# Shaping a nanobody against MSH4

Our target is the DNA mismatch repair protein MSH4 from rosids, possibly a single domain of it: MEDDGRERSSFVIGLIENRAKEVGVAAFDLRLASLHLSQYIETSSSYQNTKTLLHFYDPMVIIVSPNKLAPDGMVGVSELVDRFYFAVKKVVMARSCFDDTKGAVLIKNLAAKEPSALGLDTYYKQYYLCLAAAAATIKWYFQT

Our starting binder is a nanobody: EVQLVESGGGLVQAGGSLRLSCVASGISVTGRVMAWYRQPPGNERDWVATIFSIGTSYADSVKGRFTVSRDNAKNTLYLQMNSLEPEDTATYYCWDDLYDIWGQGTLVTVSS

The predicted pose of the binder on its target:
């Protein structure tokens, strides 16, 4: 009678984008407690890579950062969620929750159980947005 | 704590060169979107240059004269400024996109 909890088998996804149209993704499986990290560049305004990832994971919750009040405006993934994934619960977390240094610590701690992770922190320095998304997603998980 | 500290500003004659440094602490500069801005005396802060994971972008007013780069081992962002003009006189600021934080600035004065 293990917790086949239907919600635990579902994904929660954190998304964050920088002004270069790079998107960081952290997909956390509530059932398996596994974390999947991705970072990529959107080459068009259609966000085709992000749509493909959202289709693949079929998340129950999508976590995004607030829009900045910048002179040129800000956005992409938050509006994408509103327009195409409006049936999925959207959670907006403070920008400070998307903290890639805390994300790196989380990944390092998870990898500390495996000796082969010696270069992992150097590798993830180049993929900082998915670490920021991981920090926000895991924070949300432990708050709920 | 995440901090950005600029240095390398000073007084330079028109036509001269200067290299600004921005030392980051609490974050790695590797692969990040970061930028240089400047605020001329009595004016608003203007964008100067942005560095991305692959590539750079420059304001038209500095294109060809300024180069942004980073040294990952020193965790430092640079702005190399060549062929300086009096209109380049400003306080120069380093900025990080993810954290939306600024350094304290370093003053560059270009004399004619």

Residues are numbered sequentially along each chain, without an antibody numbering scheme. Every structure and outcome we discuss is a computed view of the interface, and none is a laboratory measurement.

Let us begin with the site. One stretch of the target offers Ile16, Asn18, Arg19, Ala20 and Glu22. A second runs from Arg95 through the acidic pair Asp99 and Asp100 to Thr101, and a third from Lys125 to Ala132. The nanobody meets them mainly with its three binding loops, CDR1, CDR2 and CDR3. Each step modifies the best design so far, which we call the current lead.

## 1. D97E

The predicted effect of D97E on binding is favorable. In CDR3, Asp97 rests against the target's Asn18 and forms a salt bridge and a hydrogen bond with Lys68. Glu97 keeps Asn18 but leaves Lys68, lying against Arg19 and bonding to its backbone, while its own backbone bonds to the target's Arg95. The nanobody's framework Tyr37 loses its hydrogen bond to Arg19. The extra methylene seems to put the same charge in a more useful place, and we carry Glu97 forward.

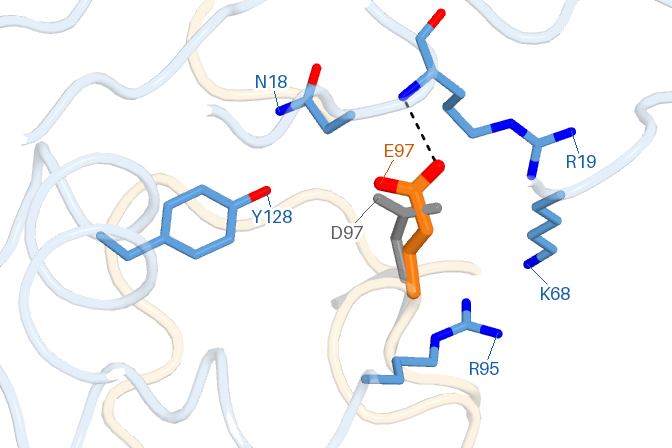
D97E, with the old side chain in gray, the new one in orange, and target residues including Asn18, Arg19 and Lys68 in blue. The close-ups each come from a single predicted structure, whose polar contacts are dashed; only those that persist from model to model count as bonds in the text.

## 2. T30S, L98F and Y99R

If the binder takes on T30S, L98F and Y99R, its engagement with the target is expected to be enhanced. In CDR1, Ser30 touches the target's Gln126 as threonine does. In CDR3, Phe98 keeps leucine's contacts with the target's Tyr128 and Ala132 and adds the hydrophobic Ile16 and Leu129. Arg99 replaces tyrosine's hydrogen bonds to the target's Asp99 and Asp100 with salt bridges, and also bonds to Thr101.

Broader packing and complementary charge plausibly outweigh the contacts that the binder's Val33 loses, though we cannot divide the credit. All three substitutions enter the current lead.

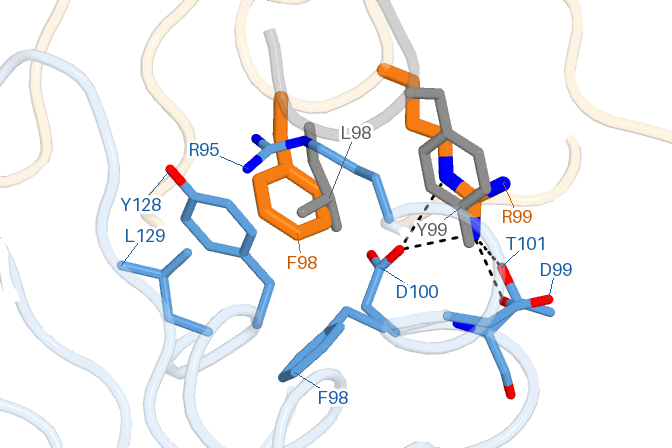
L98F and Y99R beside the target's Asp99, Asp100, Thr101, Tyr128 and Leu129.

## 3. G31D

Carrying G31D, the nanobody is predicted to bind worse than the current lead. Gly31 in CDR1 only grazes the target's Glu22, Gln126 and Tyr128. Aspartate settles against Gln126, but the neighboring Ser30 loses that same contact. A carboxylate may also be unwelcome so near the acidic Glu22. We keep glycine.

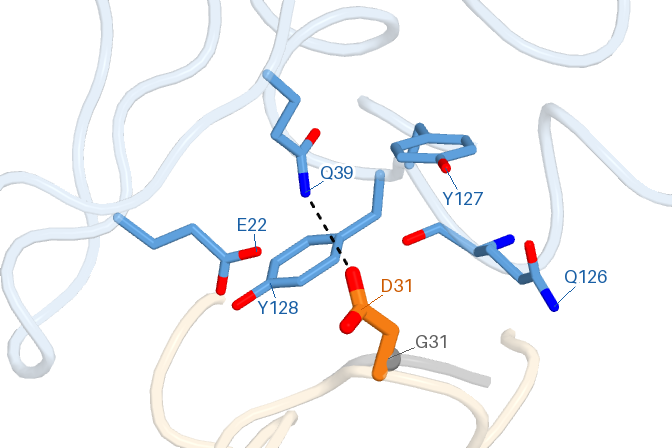
G31D near the target's Glu22, Gln126 and Tyr128.

## 4. S53G

The S53G variant binds the target worse, according to the prediction. Ser53 in CDR2 hydrogen-bonds to the target's Glu22, whereas glycine makes no lasting contact. Since this substitution stands alone, it suggests that a partner for Glu22 is worth having. Serine stays.

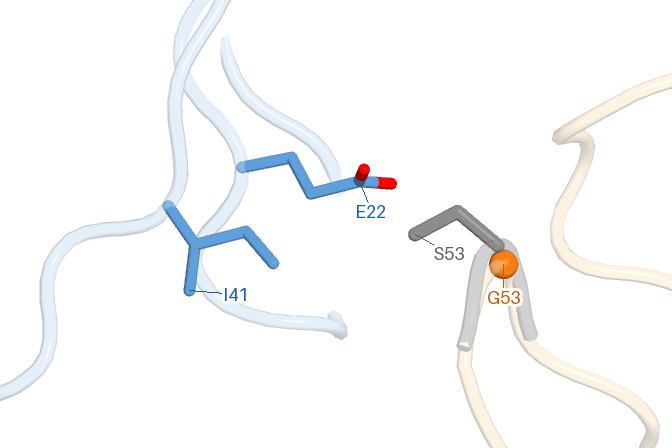
S53G with the target's Glu22 and Ile41.

## 5. S30Q and R32L

If we introduce S30Q and R32L, what we expect is much looser binding. Gln30 adds a hydrogen bond to the target's Gln126. Leu32, also in CDR1, still leans on the target's Tyr128 but cannot replace arginine's salt bridge to Asp100. The losses spread: the binder's Arg99 lets go of Asp99 and Thr101, and its Gly26 loses a backbone bond to Thr101. Removing a positive charge beside this acidic patch is the likelier culprit, and we take neither substitution.

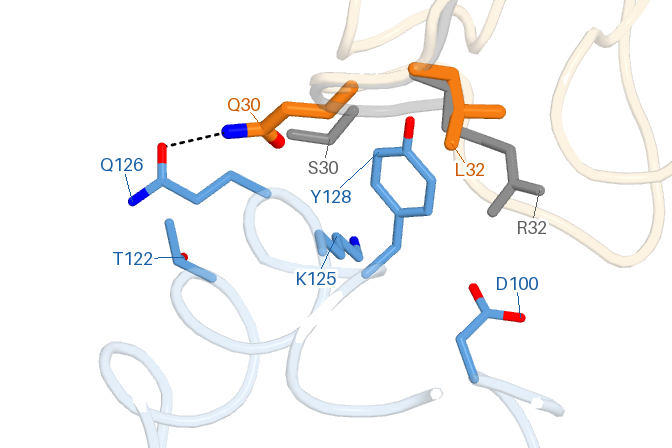
S30Q and R32L alongside the target's Asp100, Gln126 and Tyr128.

## 6. I27V, S30Y and R32Y

The computed effect of I27V, S30Y and R32Y on binding is detrimental. Shortening Ile27 removes its faint contact with the target's Asp100 and Thr101. Both tyrosines find hydrogen bonds, Tyr30 to Gln126 and Tyr32 to Asp100, and the binder's Val33 and Tyr37 regain contacts. Yet the salt bridge from position 32 disappears, as does one that Glu97 makes with the target's Arg19 in the current lead, and the binder's Phe98 slips off Ile16. The new neutral contacts apparently fail to compensate, so the current lead stands.

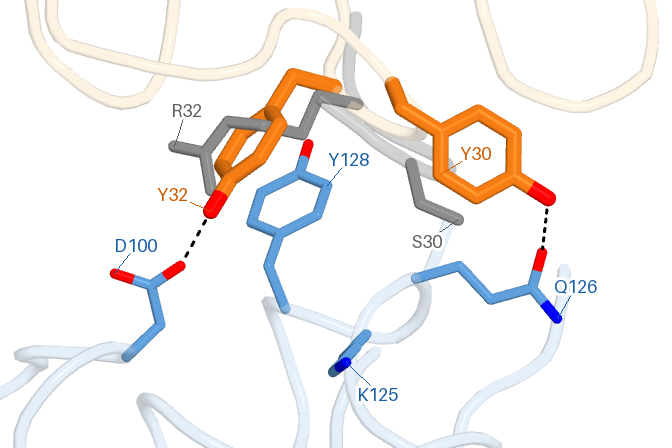
R32Y and S30Y with the target's Asp100, Lys125, Gln126 and Tyr128.

## 7. S28K and R99H

If the binder takes on S28K and R99H, its predicted engagement is severely impaired. Ser28 in CDR1 only brushes the target's Lys125, and lysine finds no stable partner. His99, shorter than arginine and mostly uncharged, gives up the salt bridges to the target's Asp99 and Asp100 and the bond to Thr101. That loss probably dominates, although the two substitutions are not separated. We keep neither.

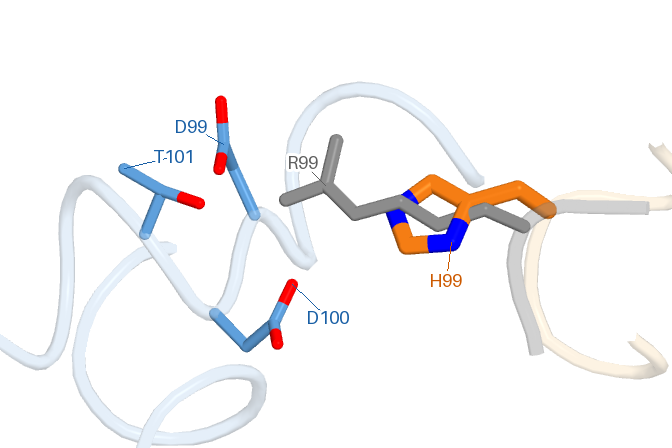
R99H opposite the target's Asp99, Asp100 and Thr101.

## 8. E97Y

Carrying E97Y, the nanobody is modelled as binding far worse than the current lead. Glu97 holds the target's Arg19 through packing, a salt bridge and a hydrogen bond to its backbone. With tyrosine, the binder has no reliable placement, so we cannot describe new contacts. Lost charge and added bulk are both possible causes. Glutamate stays.

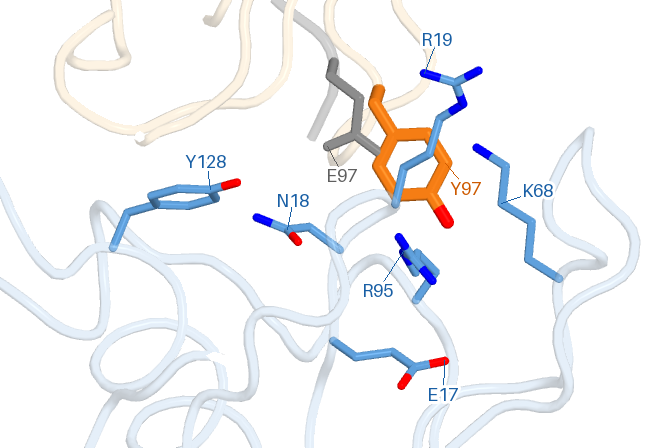
E97Y among the target's Asn18, Arg19, Lys68 and Arg95.

## 9. E97I

The E97I variant is predicted to bind the target far worse. Isoleucine has no polar side-chain group to offer the target's Arg19, and again the complex is uncertain. Because aromatic and aliphatic replacements both fare badly, while aspartate and glutamate both give defined interfaces, we can infer that the carboxylate matters. We keep Glu97.

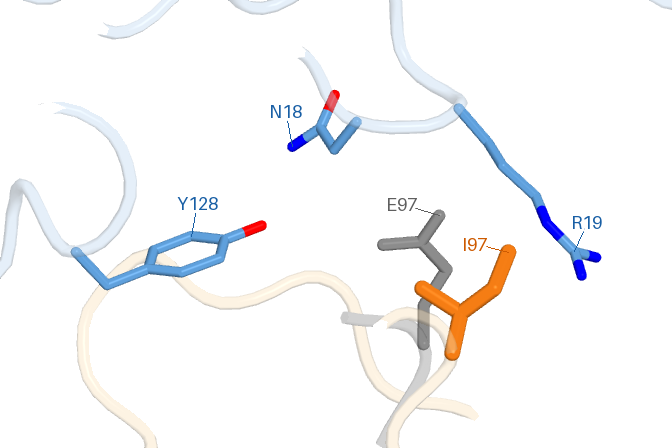
E97I laid onto the earlier design's pose, near the target's Asn18, Arg19 and Tyr128.

## 10. I27H, R32F and R99N

If we introduce I27H, R32F and R99N, the prediction is much looser binding. Ile27 is peripheral, but Arg32 and Arg99 supply the binder's salt bridges to the target's acidic pair, and both become neutral. No trustworthy arrangement emerges. This fits a need for positive charge there, without isolating any substitution, and the current lead is unchanged.

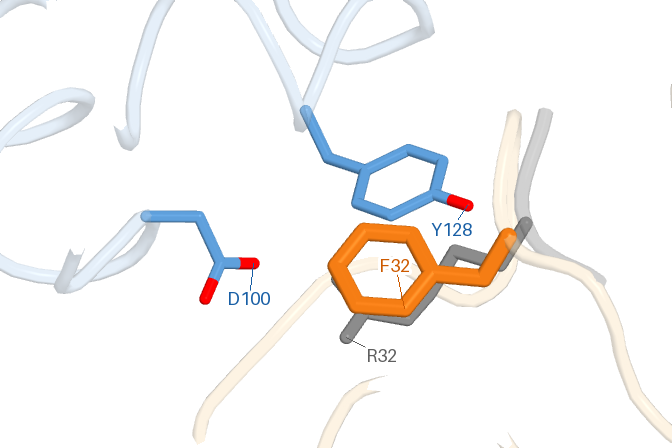
R32F laid onto the earlier design's pose, beside the target's Asp100 and Tyr128.

## 11. V33T, W95Y and F98T

The predicted effect of V33T, W95Y and F98T on binding is strongly detrimental. In the current lead, Val33 makes only glancing contacts, Trp95 in CDR3 lies against the target's Arg19, and Phe98 covers the target's hydrophobic patch. The replacements are smaller or more polar, so lost packing is a reasonable guess, but the variant's position is too uncertain for us to check. We set all three aside.

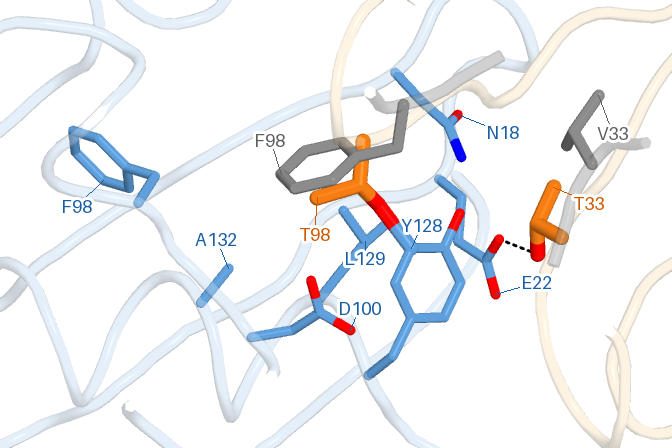
F98T and V33T with the target's Asn18, Glu22, Tyr128, Leu129 and Ala132.

## 12. V33I and S53R

If the binder takes on V33I and S53R, we expect its engagement to be enhanced. Ile33 in CDR1, one carbon larger than valine, nestles against the target's Asn18, Arg19 and Ala20, although the binder's Phe52 loses touch with Ala20. Arg53 turns serine's hydrogen bond with the target's Glu22 into a salt bridge, lies along Tyr127, and bonds to both the side chain and backbone of Gln126. Fuller packing and charge pairing may each contribute, and both substitutions go forward.

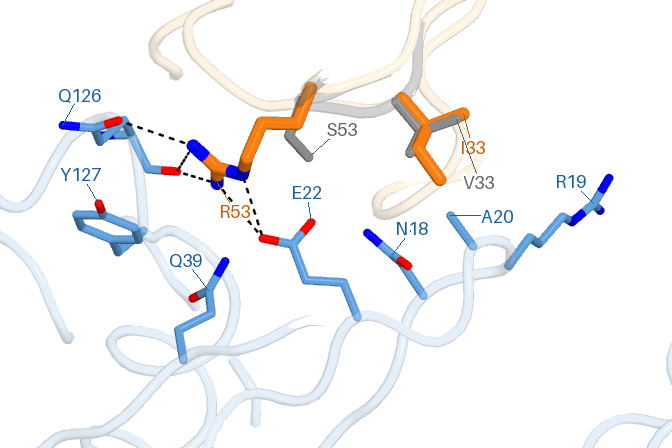
S53R and V33I with the target's Asn18, Arg19, Ala20, Glu22, Gln126 and Tyr127.

## 13. S28D and W95D

Carrying S28D and W95D, the nanobody is computed to bind far worse than the current lead. Ser28 hardly meets the target, whereas Trp95 offers a broad ring to the target's Arg19. We might imagine aspartate pairing with that arginine, but no dependable complex appears. Perhaps the ring's surface matters more than another charge, though Asp28 may share the blame. Neither is retained.

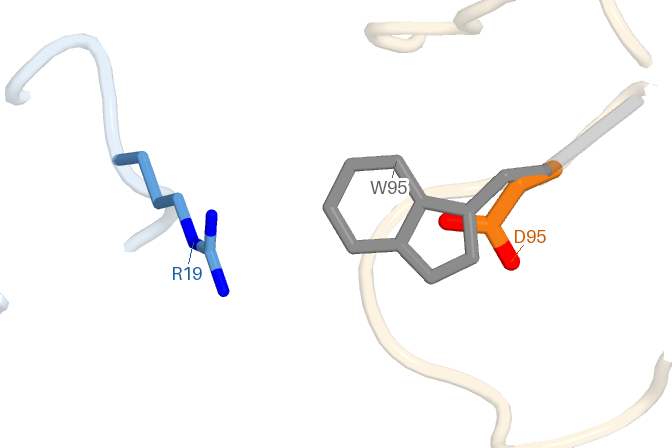
W95D laid onto the earlier design's pose, next to the target's Arg19.

## 14. R32V, R53E and R99K

The variant with R32V, R53E and R99K binds far worse, by prediction. All three arginines pair with acidic target residues. Valine removes the charge facing Asp100, glutamate reverses the one facing Glu22, and lysine keeps its charge but has less hydrogen-bonding capacity. Without a credible placement, these remain chemical arguments. The arginines stay.

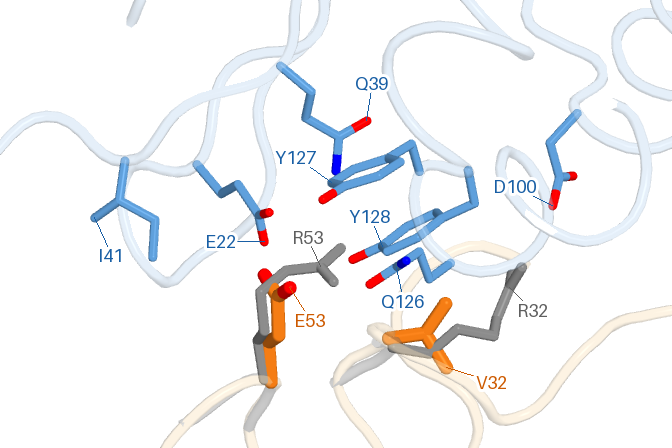
R53E and R32V laid onto the earlier design's pose, with the target's Glu22, Asp100, Gln126 and Tyr128.

## 15. S30E, R53S and F98L

If we introduce S30E, R53S and F98L, what we see is looser predicted binding. Glu30 touches the target's Gln126 just as serine does, and the other two substitutions restore starting residues. Ser53 scarcely reaches the target's Glu22 and drops Gln126 and Tyr127. Leu98 retains much of the packing but loses the target's Arg95 and Leu129. The larger side chains seem to earn their places, though we test them together here, and the current lead holds.

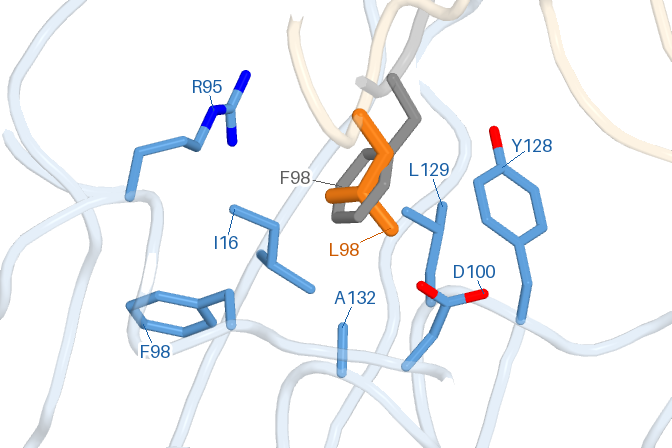
F98L among the target's Ile16, Arg95, Tyr128, Leu129 and Ala132.

## What this target wants

The best design overall carries T30S, V33I, S53R, D97E, L98F and Y99R: EVQLVESGGGLVQAGGSLRLSCVASGISVSGRIMAWYRQPPGNERDWVATIFRIGTSYADSVKGRFTVSRDNAKNTLYLQMNSLEPEDTATYYCWDEFRDIWGQGTLVTVSS

It is predicted to bind far better than the start, and its interface is modelled with confidence.

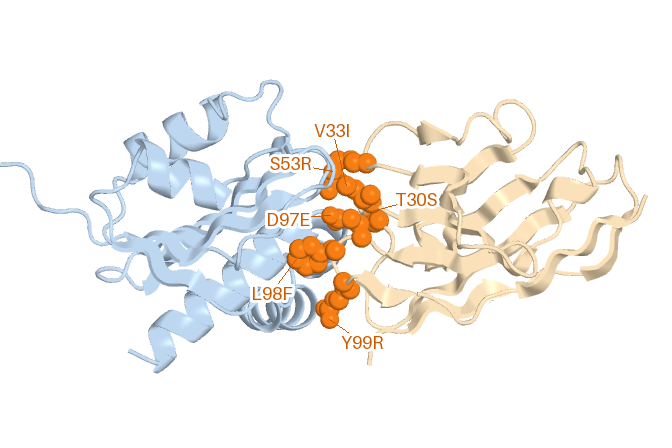
The whole final complex, with the target in pale blue, the binder in pale orange and side chains that differ from the start as orange spheres.

The predictions favor, first, matched charges on long side chains: arginines at binder positions 32 and 99 for the target's Asp99 and Asp100 patch, arginine at 53 for its Glu22, and glutamate at 97 for its Arg19. Second, they favor substantial nonpolar surfaces: phenylalanine at 98 against the target's Ile16, Tyr128, Leu129 and Ala132, with tryptophan at 95 and isoleucine at 33 around Arg19.

They disfavor neutralizing or reversing those charges, shrinking the aromatic residues, and putting aspartate in place of the binder's Gly31. Only positions 31, 53 and 97 are tested alone, so the rest is inferred from grouped substitutions. Across those groups, the predictions favor protecting the salt bridges over collecting extra hydrogen bonds at position 30.